Client: The target is A-type ATP synthase subunit E from Methanococcales, possibly just one domain: MGVDKIKSKILDDAKAEANKIISEAEAEKAKILEKAKEEAEKRKAEILKKGEKEAEMTKSRIISEAKLEAKKKLLEAKEEIIEMAINKLKEELVKLPEQPEYKDKLIKLIKDGAISLGGGELIVRLNKRDMELIDDSTLWNLEKEVENATKKVTVLKKGEPVDIAGGCIIETADGLKSLDNSLEAIFNRNLNVIRARITEKLF

The starting nanobody is: QVQLQESGGGLVQPGGSLRLSCAASGSISDIPMVGWYRQAPGKQREPVAISILGLISIYAEPVKGRFTISRDNAQNKVYLQMNSLKPEDTAVYYCWLAGPSPGSDSWGQGTQVTVSS

Predicted complex (target, then binder):
Amino acid sequence: MGVDKIKSKILDDAKAEANKIISEAEAEKAKILEKAKEEAEKRKAEILKKGEKEAEMTKSRIISEAKLEAKKKLLEAKEEIIEMAINKLKEELVKLPEQPEYKDKLIKLIKDGAISLGGGELIVRLNKRDMELIDDSTLWNLEKEVENATKKVTVLKKGEPVDIAGGCIIETADGLKSLDNSLEAIFNRNLNVIRARITEKLF
Amino acid sequence: QVQLQESGGGLVQPGGSLRLSCAASGSISDIPMVGWYRQAPGKQREPVAISILGLISIYAEPVKGRFTISRDNAQNKVYLQMNSLKPEDTAVYYCWLAGPSPGSDSWGQGTQVTVSS
């Protein structure tokens, strides 16, 4: 009677202690796993945040480089259009001697140049074609016009031919002053203003 | 600043002609670009004719063949000969001299041109 009751109690006490040890081990296991999970999530968040920051910096750099390249291409295109317009004006100027109004414009260039030099004894140099275009009677009429404008007795003489596309070169007889009213010289000395006004109108 | 005075505007019938004159108070010999602009009622001022270096003339498409710009450097004058005038040419016409830099242009006070039956 007493031996069987004592054996049963010993076995029940051993099972209860075993269950307690197992339960405590399972609780510690769960605690270790939960802590490892929290650390893993924290590291994941740090890696993602670092990656997002690096991606944003790369994106910003790529956009900035593309904007700079786009600006460079736009400026290159604007300069091409400006140079085309300038070259077209230059072509029109070179073709001017072929136009019916050229003789009258050449006469004005000679007159304006002679007045600018103050009249007196002047030498007018032209290309070979224009030497035939401007005869002595034309020069004589110009002398009168320059004399009226400057109040100085004026003599206009043809000098040696000069290699210009058109217009004239006017020199004082003493050789101390000259004015280059060739078409090339007129265009070149006004090029900066012409370029600025074309640029303003286009852009 | 060069002062500009326009003259020669007025009332004219369609098909008629007018000659505008612009007198400058100073030398225009060194001014590479001179011209005429116009402004119709309710519209923006627009270029009509531009003389470049006294050698090349550029015209707005509606006036090509009808208008002729000229300049007289000795007298400091700019002219606009307007032929075959149309009602759509009705505007205030302004004389213009290009300045050496943007914003330094010289403008006249304007002259009225009216083309009406």

Where does it sit?

Consultant: On a helical surface spanning target residues 89–115 and 183–197, beside the tail at 198–203. Numbering is sequential along each chain, with no antibody scheme. All structures and binding effects here are computational judgements, not measurements. Each variant is compared with the incumbent, the best design so far.

Client: Take I58H with G99L. Binder Ile58 in CDR2 has no stable contact, and Gly99 in CDR3 grazes target Val193 and Arg197. Affinity-enhancing, reducing or neutral?

Consultant: Predicted affinity-enhancing, so this becomes the incumbent. His58 packs against and hydrogen-bonds to target Glu92, while binder Leu99 and Ser104 make backbone hydrogen bonds to Arg197. These plausibly outweigh lost contacts with target Glu200 and Lys201, though neither swap can be credited alone.

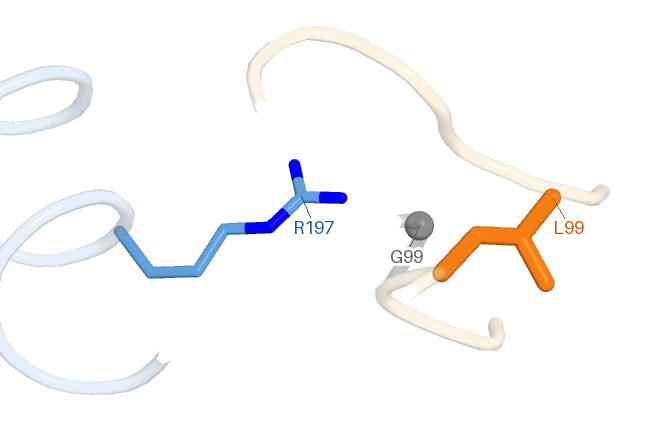
G99L beside Arg197, with the old side chain gray, the new one orange and target residues blue. In every panel, a dashed line is a polar contact in that particular model; the text counts only contacts that most of the models share.

Client: Are G54A, L99I, S101P and D105K together likely to hurt? Binder Gly54 makes a backbone hydrogen bond to target Lys105, Leu99 and Ser101 do likewise to Arg197, and Asp105 salt-bridges Arg197.

Consultant: Yes, they likely hurt. All three hydrogen bonds go. The binder's new Lys105 pairs with target Glu200 but puts positive charge near Arg197, probably a poor trade.

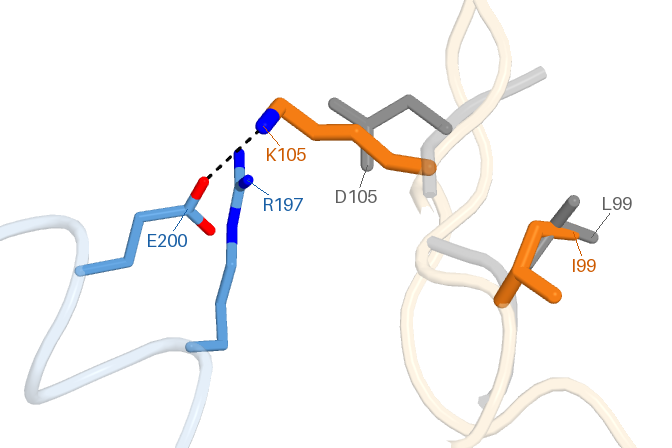
D105K and L99I with target Arg197 and Glu200.

Client: Binder Pro32 in CDR1 rests against target Asn190 and Val193. Does P32Q hurt binding?

Consultant: Yes, badly, in the prediction. No reliable binding arrangement emerges. Proline's compact ring may both fit this spot and brace the loop, which flexible, polar glutamine would do poorly.

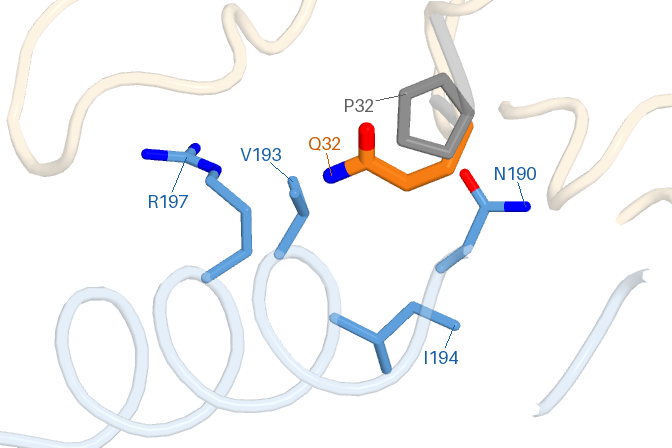
P32Q with target Asn190, Val193, Ile194 and Arg197.

Client: Does I56K make the binder stickier? Its Ile56 in CDR2 lies against target Leu89, Glu92 and Leu93.

Consultant: No, it is predicted to be far less sticky, with no dependable placement. Although Glu92 offers an opposite charge, the two leucines probably call for a nonpolar partner.

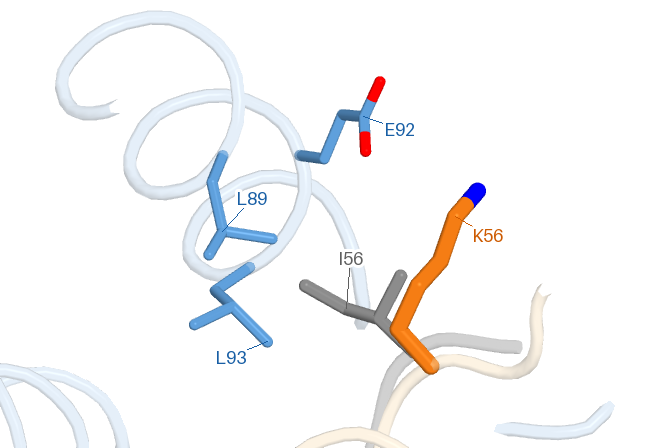
I56K with target Leu89, Glu92 and Leu93.

Client: Binder Leu55 nestles among target Leu93, Leu96, Leu109, Leu183 and Ile186. Is binding lower or higher after L55D?

Consultant: Much lower, as modelled, and the complex becomes uncertain. Aspartate would have to shed water and bury its charge in an oily pocket, which is usually costly.

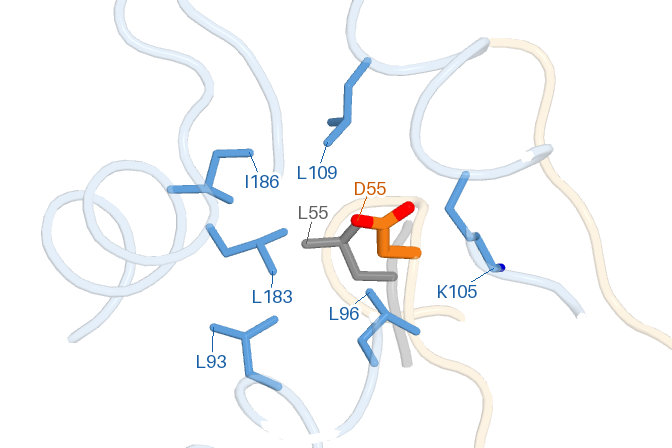
L55D overlaid on the incumbent's pose, with target Leu93, Leu96, Leu109, Leu183 and Ile186.

Client: Does L55T, putting an uncharged residue in that same pocket, make the binder stick better?

Consultant: No, predicted binding is again far worse, without a trustworthy pose. So charge is probably only part of the problem. Threonine, like aspartate, is shorter and more polar than leucine, and would leave the pocket underfilled.

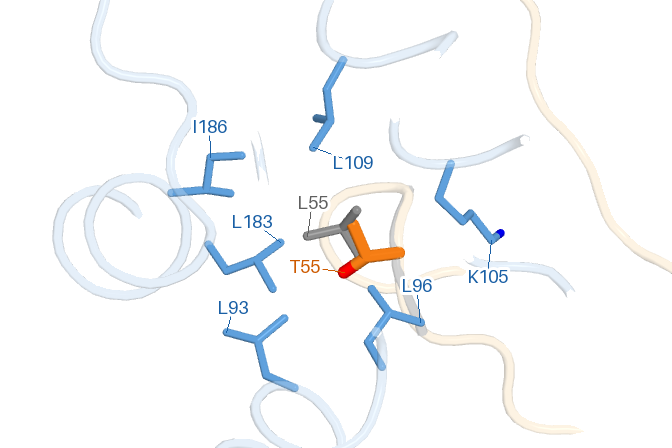
L55T overlaid on the incumbent's pose, with target Leu93, Leu96, Leu109, Leu183 and Ile186.

Client: Binder Pro100 in CDR3 only brushes target Val193. How would you categorise P100M?

Consultant: Affinity-reducing, by prediction. Met100 does pack against Val193, but binder Leu53 loses target Phe187, and Ser104 loses its bond to Arg197. Proline may be holding the loop in a useful shape.

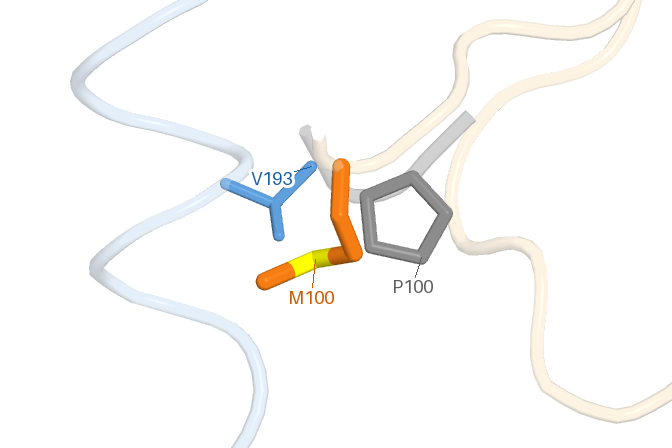
P100M beside target Val193.

Client: Is combining G54Y, I56A, P102M and S104F likely to hurt? Binder Gly54 and Ser104 make backbone bonds to target Lys105 and Arg197 respectively, Ile56 covers Leu89, Glu92 and Leu93, and Pro102 touches Ala196.

Consultant: Yes, it likely hurts a great deal, leaving no convincing complex. Tyrosine may crowd glycine's space, and alanine would cover less of the leucines, but the blame cannot be apportioned.

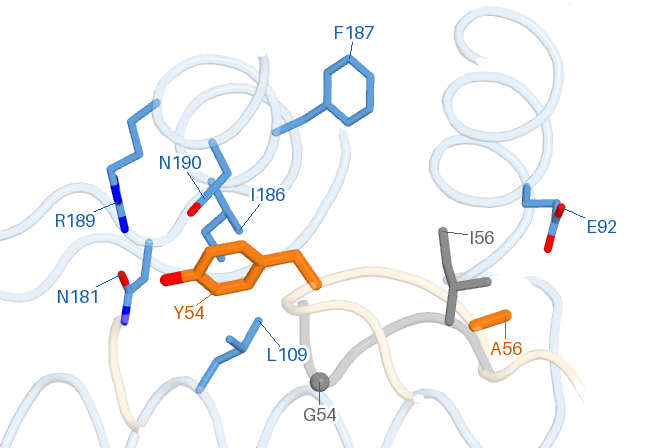
I56A and G54Y overlaid on the incumbent's pose, with target residues including Glu92, Leu109, Ile186 and Asn190.

Client: Do L53G and S101V hurt binding? Binder Leu53 contacts target Ile186, Phe187, Asn190 and Ile194, and Ser101 has its backbone bond to Arg197.

Consultant: Yes, the predicted loss is large, and the binder finds no clear position. Glycine removes a side chain from a mostly hydrophobic patch, a plausible cause, though S101V may contribute.

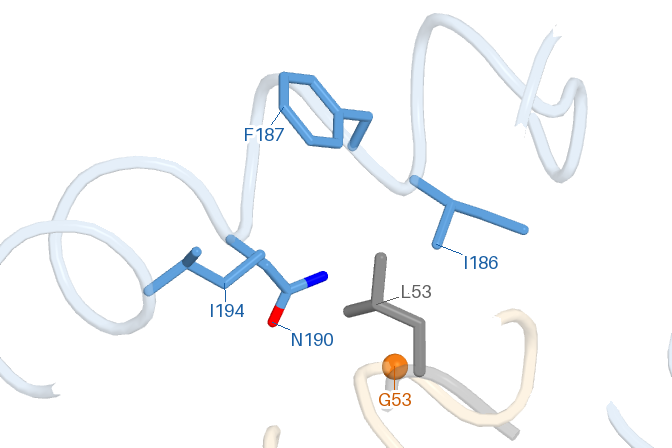
L53G overlaid on the incumbent's pose, with target Ile186, Phe187, Asn190 and Ile194.

Client: Binder Met33 in CDR1 leans on target Ile194 and Arg197. Does M33I make it stickier?

Consultant: Yes, it is predicted to be stickier, and becomes the incumbent. Ile33 keeps the Arg197 contact, while binder Trp96 now packs against target Lys201 and Asp105 salt-bridges that lysine. The stiffer, beta-branched side chain may help seat its neighbours.

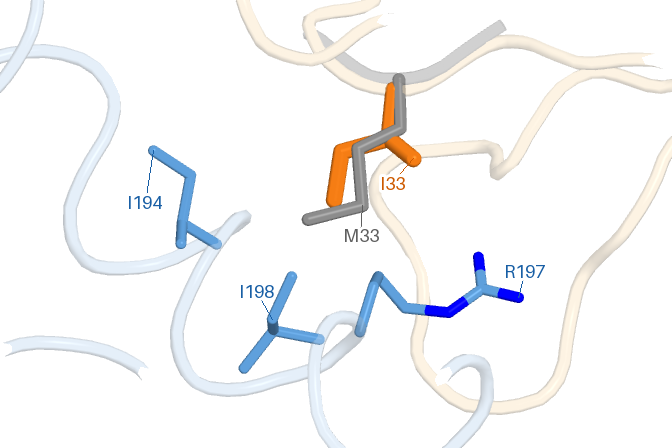
M33I with target Ile194, Arg197 and Ile198.

Client: Is binding lower or higher with I33L, L53G, L99F and S104R? Binder Ile33 touches target Arg197, Leu99 and Ser104 make backbone bonds to it, and Leu53 covers the patch around Phe187.

Consultant: Computed binding is much lower, with no credible arrangement. Leu53's packing is removed again, and an added arginine might repel Arg197, but no swap is isolated.

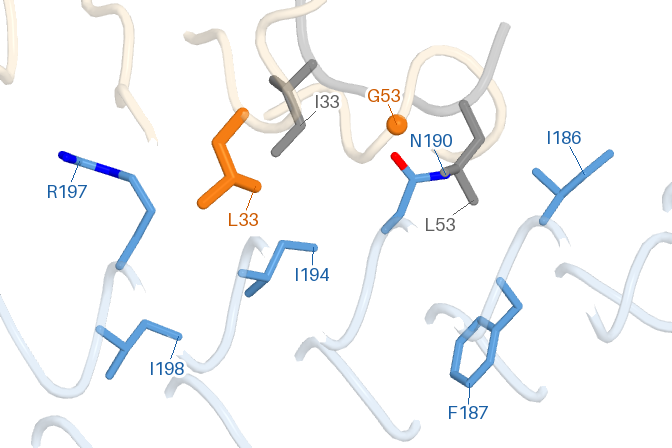
L53G and I33L with target Ile186, Phe187, Asn190, Ile194, Arg197 and Ile198.

Client: Binder Pro102 now just skims target Ala196, Arg197 and Glu200. Does P102M alone improve binding?

Consultant: No, it is expected to make binding far worse. Met102 packs against Ala196 and Glu200, while binder Asp105 loses its salt bridge to target Lys201. These contacts hardly explain so large a drop; losing proline's rigidity might.

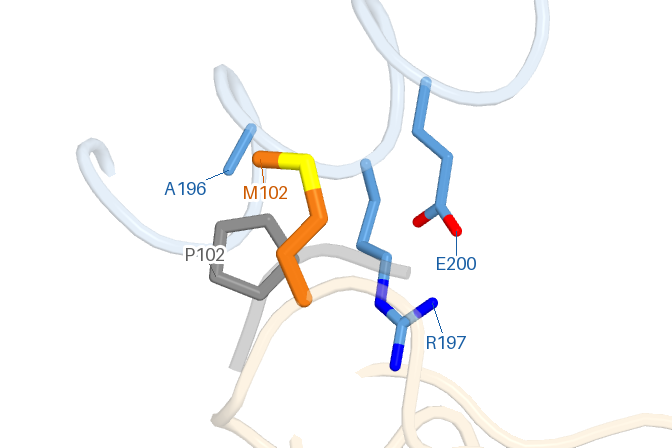
P102M with target Ala196, Arg197 and Glu200.

Client: Categorise I52Y, I56V, L99G and S104N together. Binder Ile52 touches target Leu89, Ile56 touches Leu89, Glu92 and Leu93, and Leu99 and Ser104 make backbone bonds to Arg197.

Consultant: Predicted affinity-enhancing, giving a new incumbent. Tyr52 keeps Leu89, reaches target Ile198 and hydrogen-bonds to the backbone of Thr199. Val56 and Gly99 preserve their predecessors' contacts, while Asn104 has no lasting one. Binder Trp96 and Asp105 let go of Lys201, but Pro47 packs against Lys201 and Leu202, and Ile50 against Leu202. A broader hold on the target's tail may explain the gain, which belongs to the four swaps jointly.

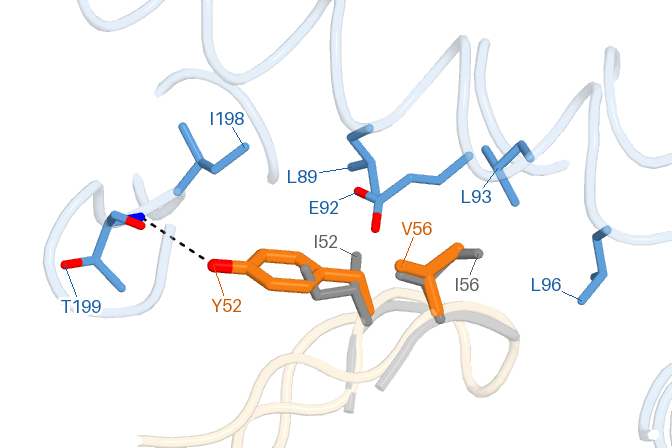
I56V and I52Y with target Leu89, Glu92, Leu93, Ile198 and Thr199.

Client: Are I33L and P100Y likely to hurt? Here binder Ile33 meets target Ile194 and Arg197, and Pro100 lightly touches Ala196 and Arg197.

Consultant: Yes, they likely hurt severely. Leu33 retains only Ile194, and Tyr100 packs against Val193. In the binder's CDR2, Tyr52 and Gly54 lose their hydrogen bonds, and Leu55 loses target Leu183. That suggests the whole binder shifts, through either swap or both.

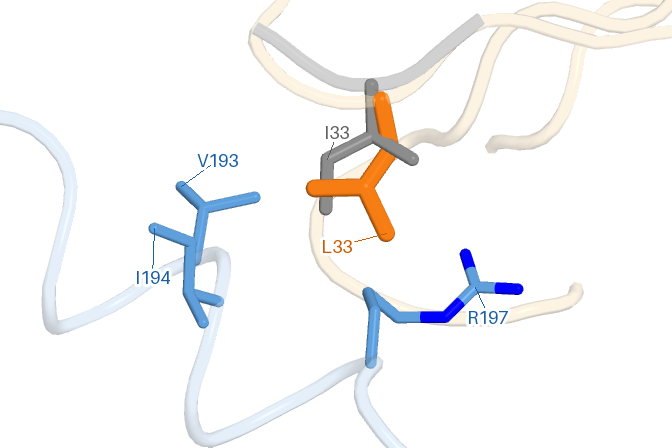
I33L with target Val193, Ile194 and Arg197.

Client: Do I50V, Y52H, L53F and D105G hurt binding? Binder Ile50 contacts target Leu202, Tyr52 links Leu89 with Ile198 and Thr199, Leu53 sits on the Phe187 patch, and Asp105 salt-bridges Arg197.

Consultant: Yes, greatly, according to the prediction, which gives no settled pose. Valine and histidine have less reach, phenylalanine may be too bulky, and glycine cannot form the salt bridge. Any could matter.

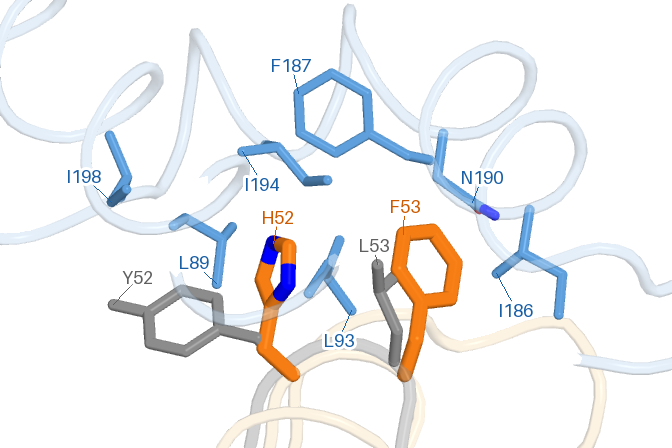
L53F and Y52H overlaid on the incumbent's pose, with target residues including Leu89, Phe187, Ile194 and Ile198.

Client: Which design comes out best?

Consultant: The incumbent carrying M33I, I52Y, I56V, I58H and S104N, with position 99 back to glycine. Its predicted binding is far better than the start's, and its interface is confidently modelled: QVQLQESGGGLVQPGGSLRLSCAASGSISDIPIVGWYRQAPGKQREPVAISYLGLVSHYAEPVKGRFTISRDNAQNKVYLQMNSLKPEDTAVYYCWLAGPSPGNDSWGQGTQVTVSS

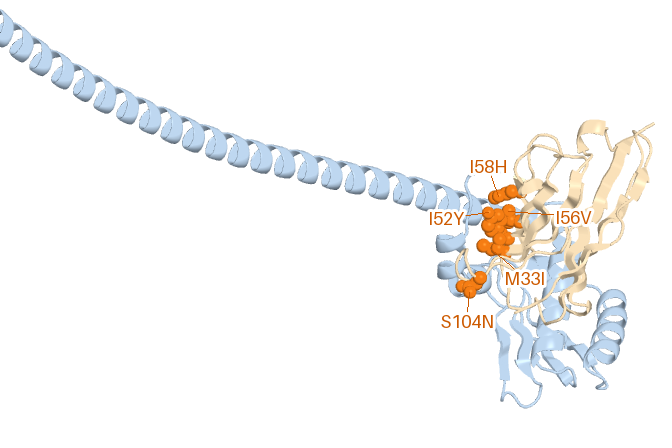
The final complex, target pale blue and binder pale orange, with side chains that differ from the start as orange spheres.

Client: What does this target want from a binder?

Consultant: The predictions favor a hydrophobic CDR2: Leu55 in the target's leucine-rich pocket, Leu53 against Ile186, Phe187 and Ile194, and isoleucine or valine at 56. Around these, the best design has binder Gly54 bonding to target Lys105, His58 to Glu92, and Tyr52 and Ile50 holding the tail, though none of these is tested alone. Target Arg197 is met by binder Ile33, CDR3 backbone hydrogen bonds and an acidic Asp105.

They also favor keeping the binder's prolines at 32, 100 and 102. Avoid short polar residues at 55, lysine at 56 and, more tentatively, glycine at 53 or positive charge near Arg197. Be wary of methionine at 100 or 102, where extra local packing comes with weaker predicted binding.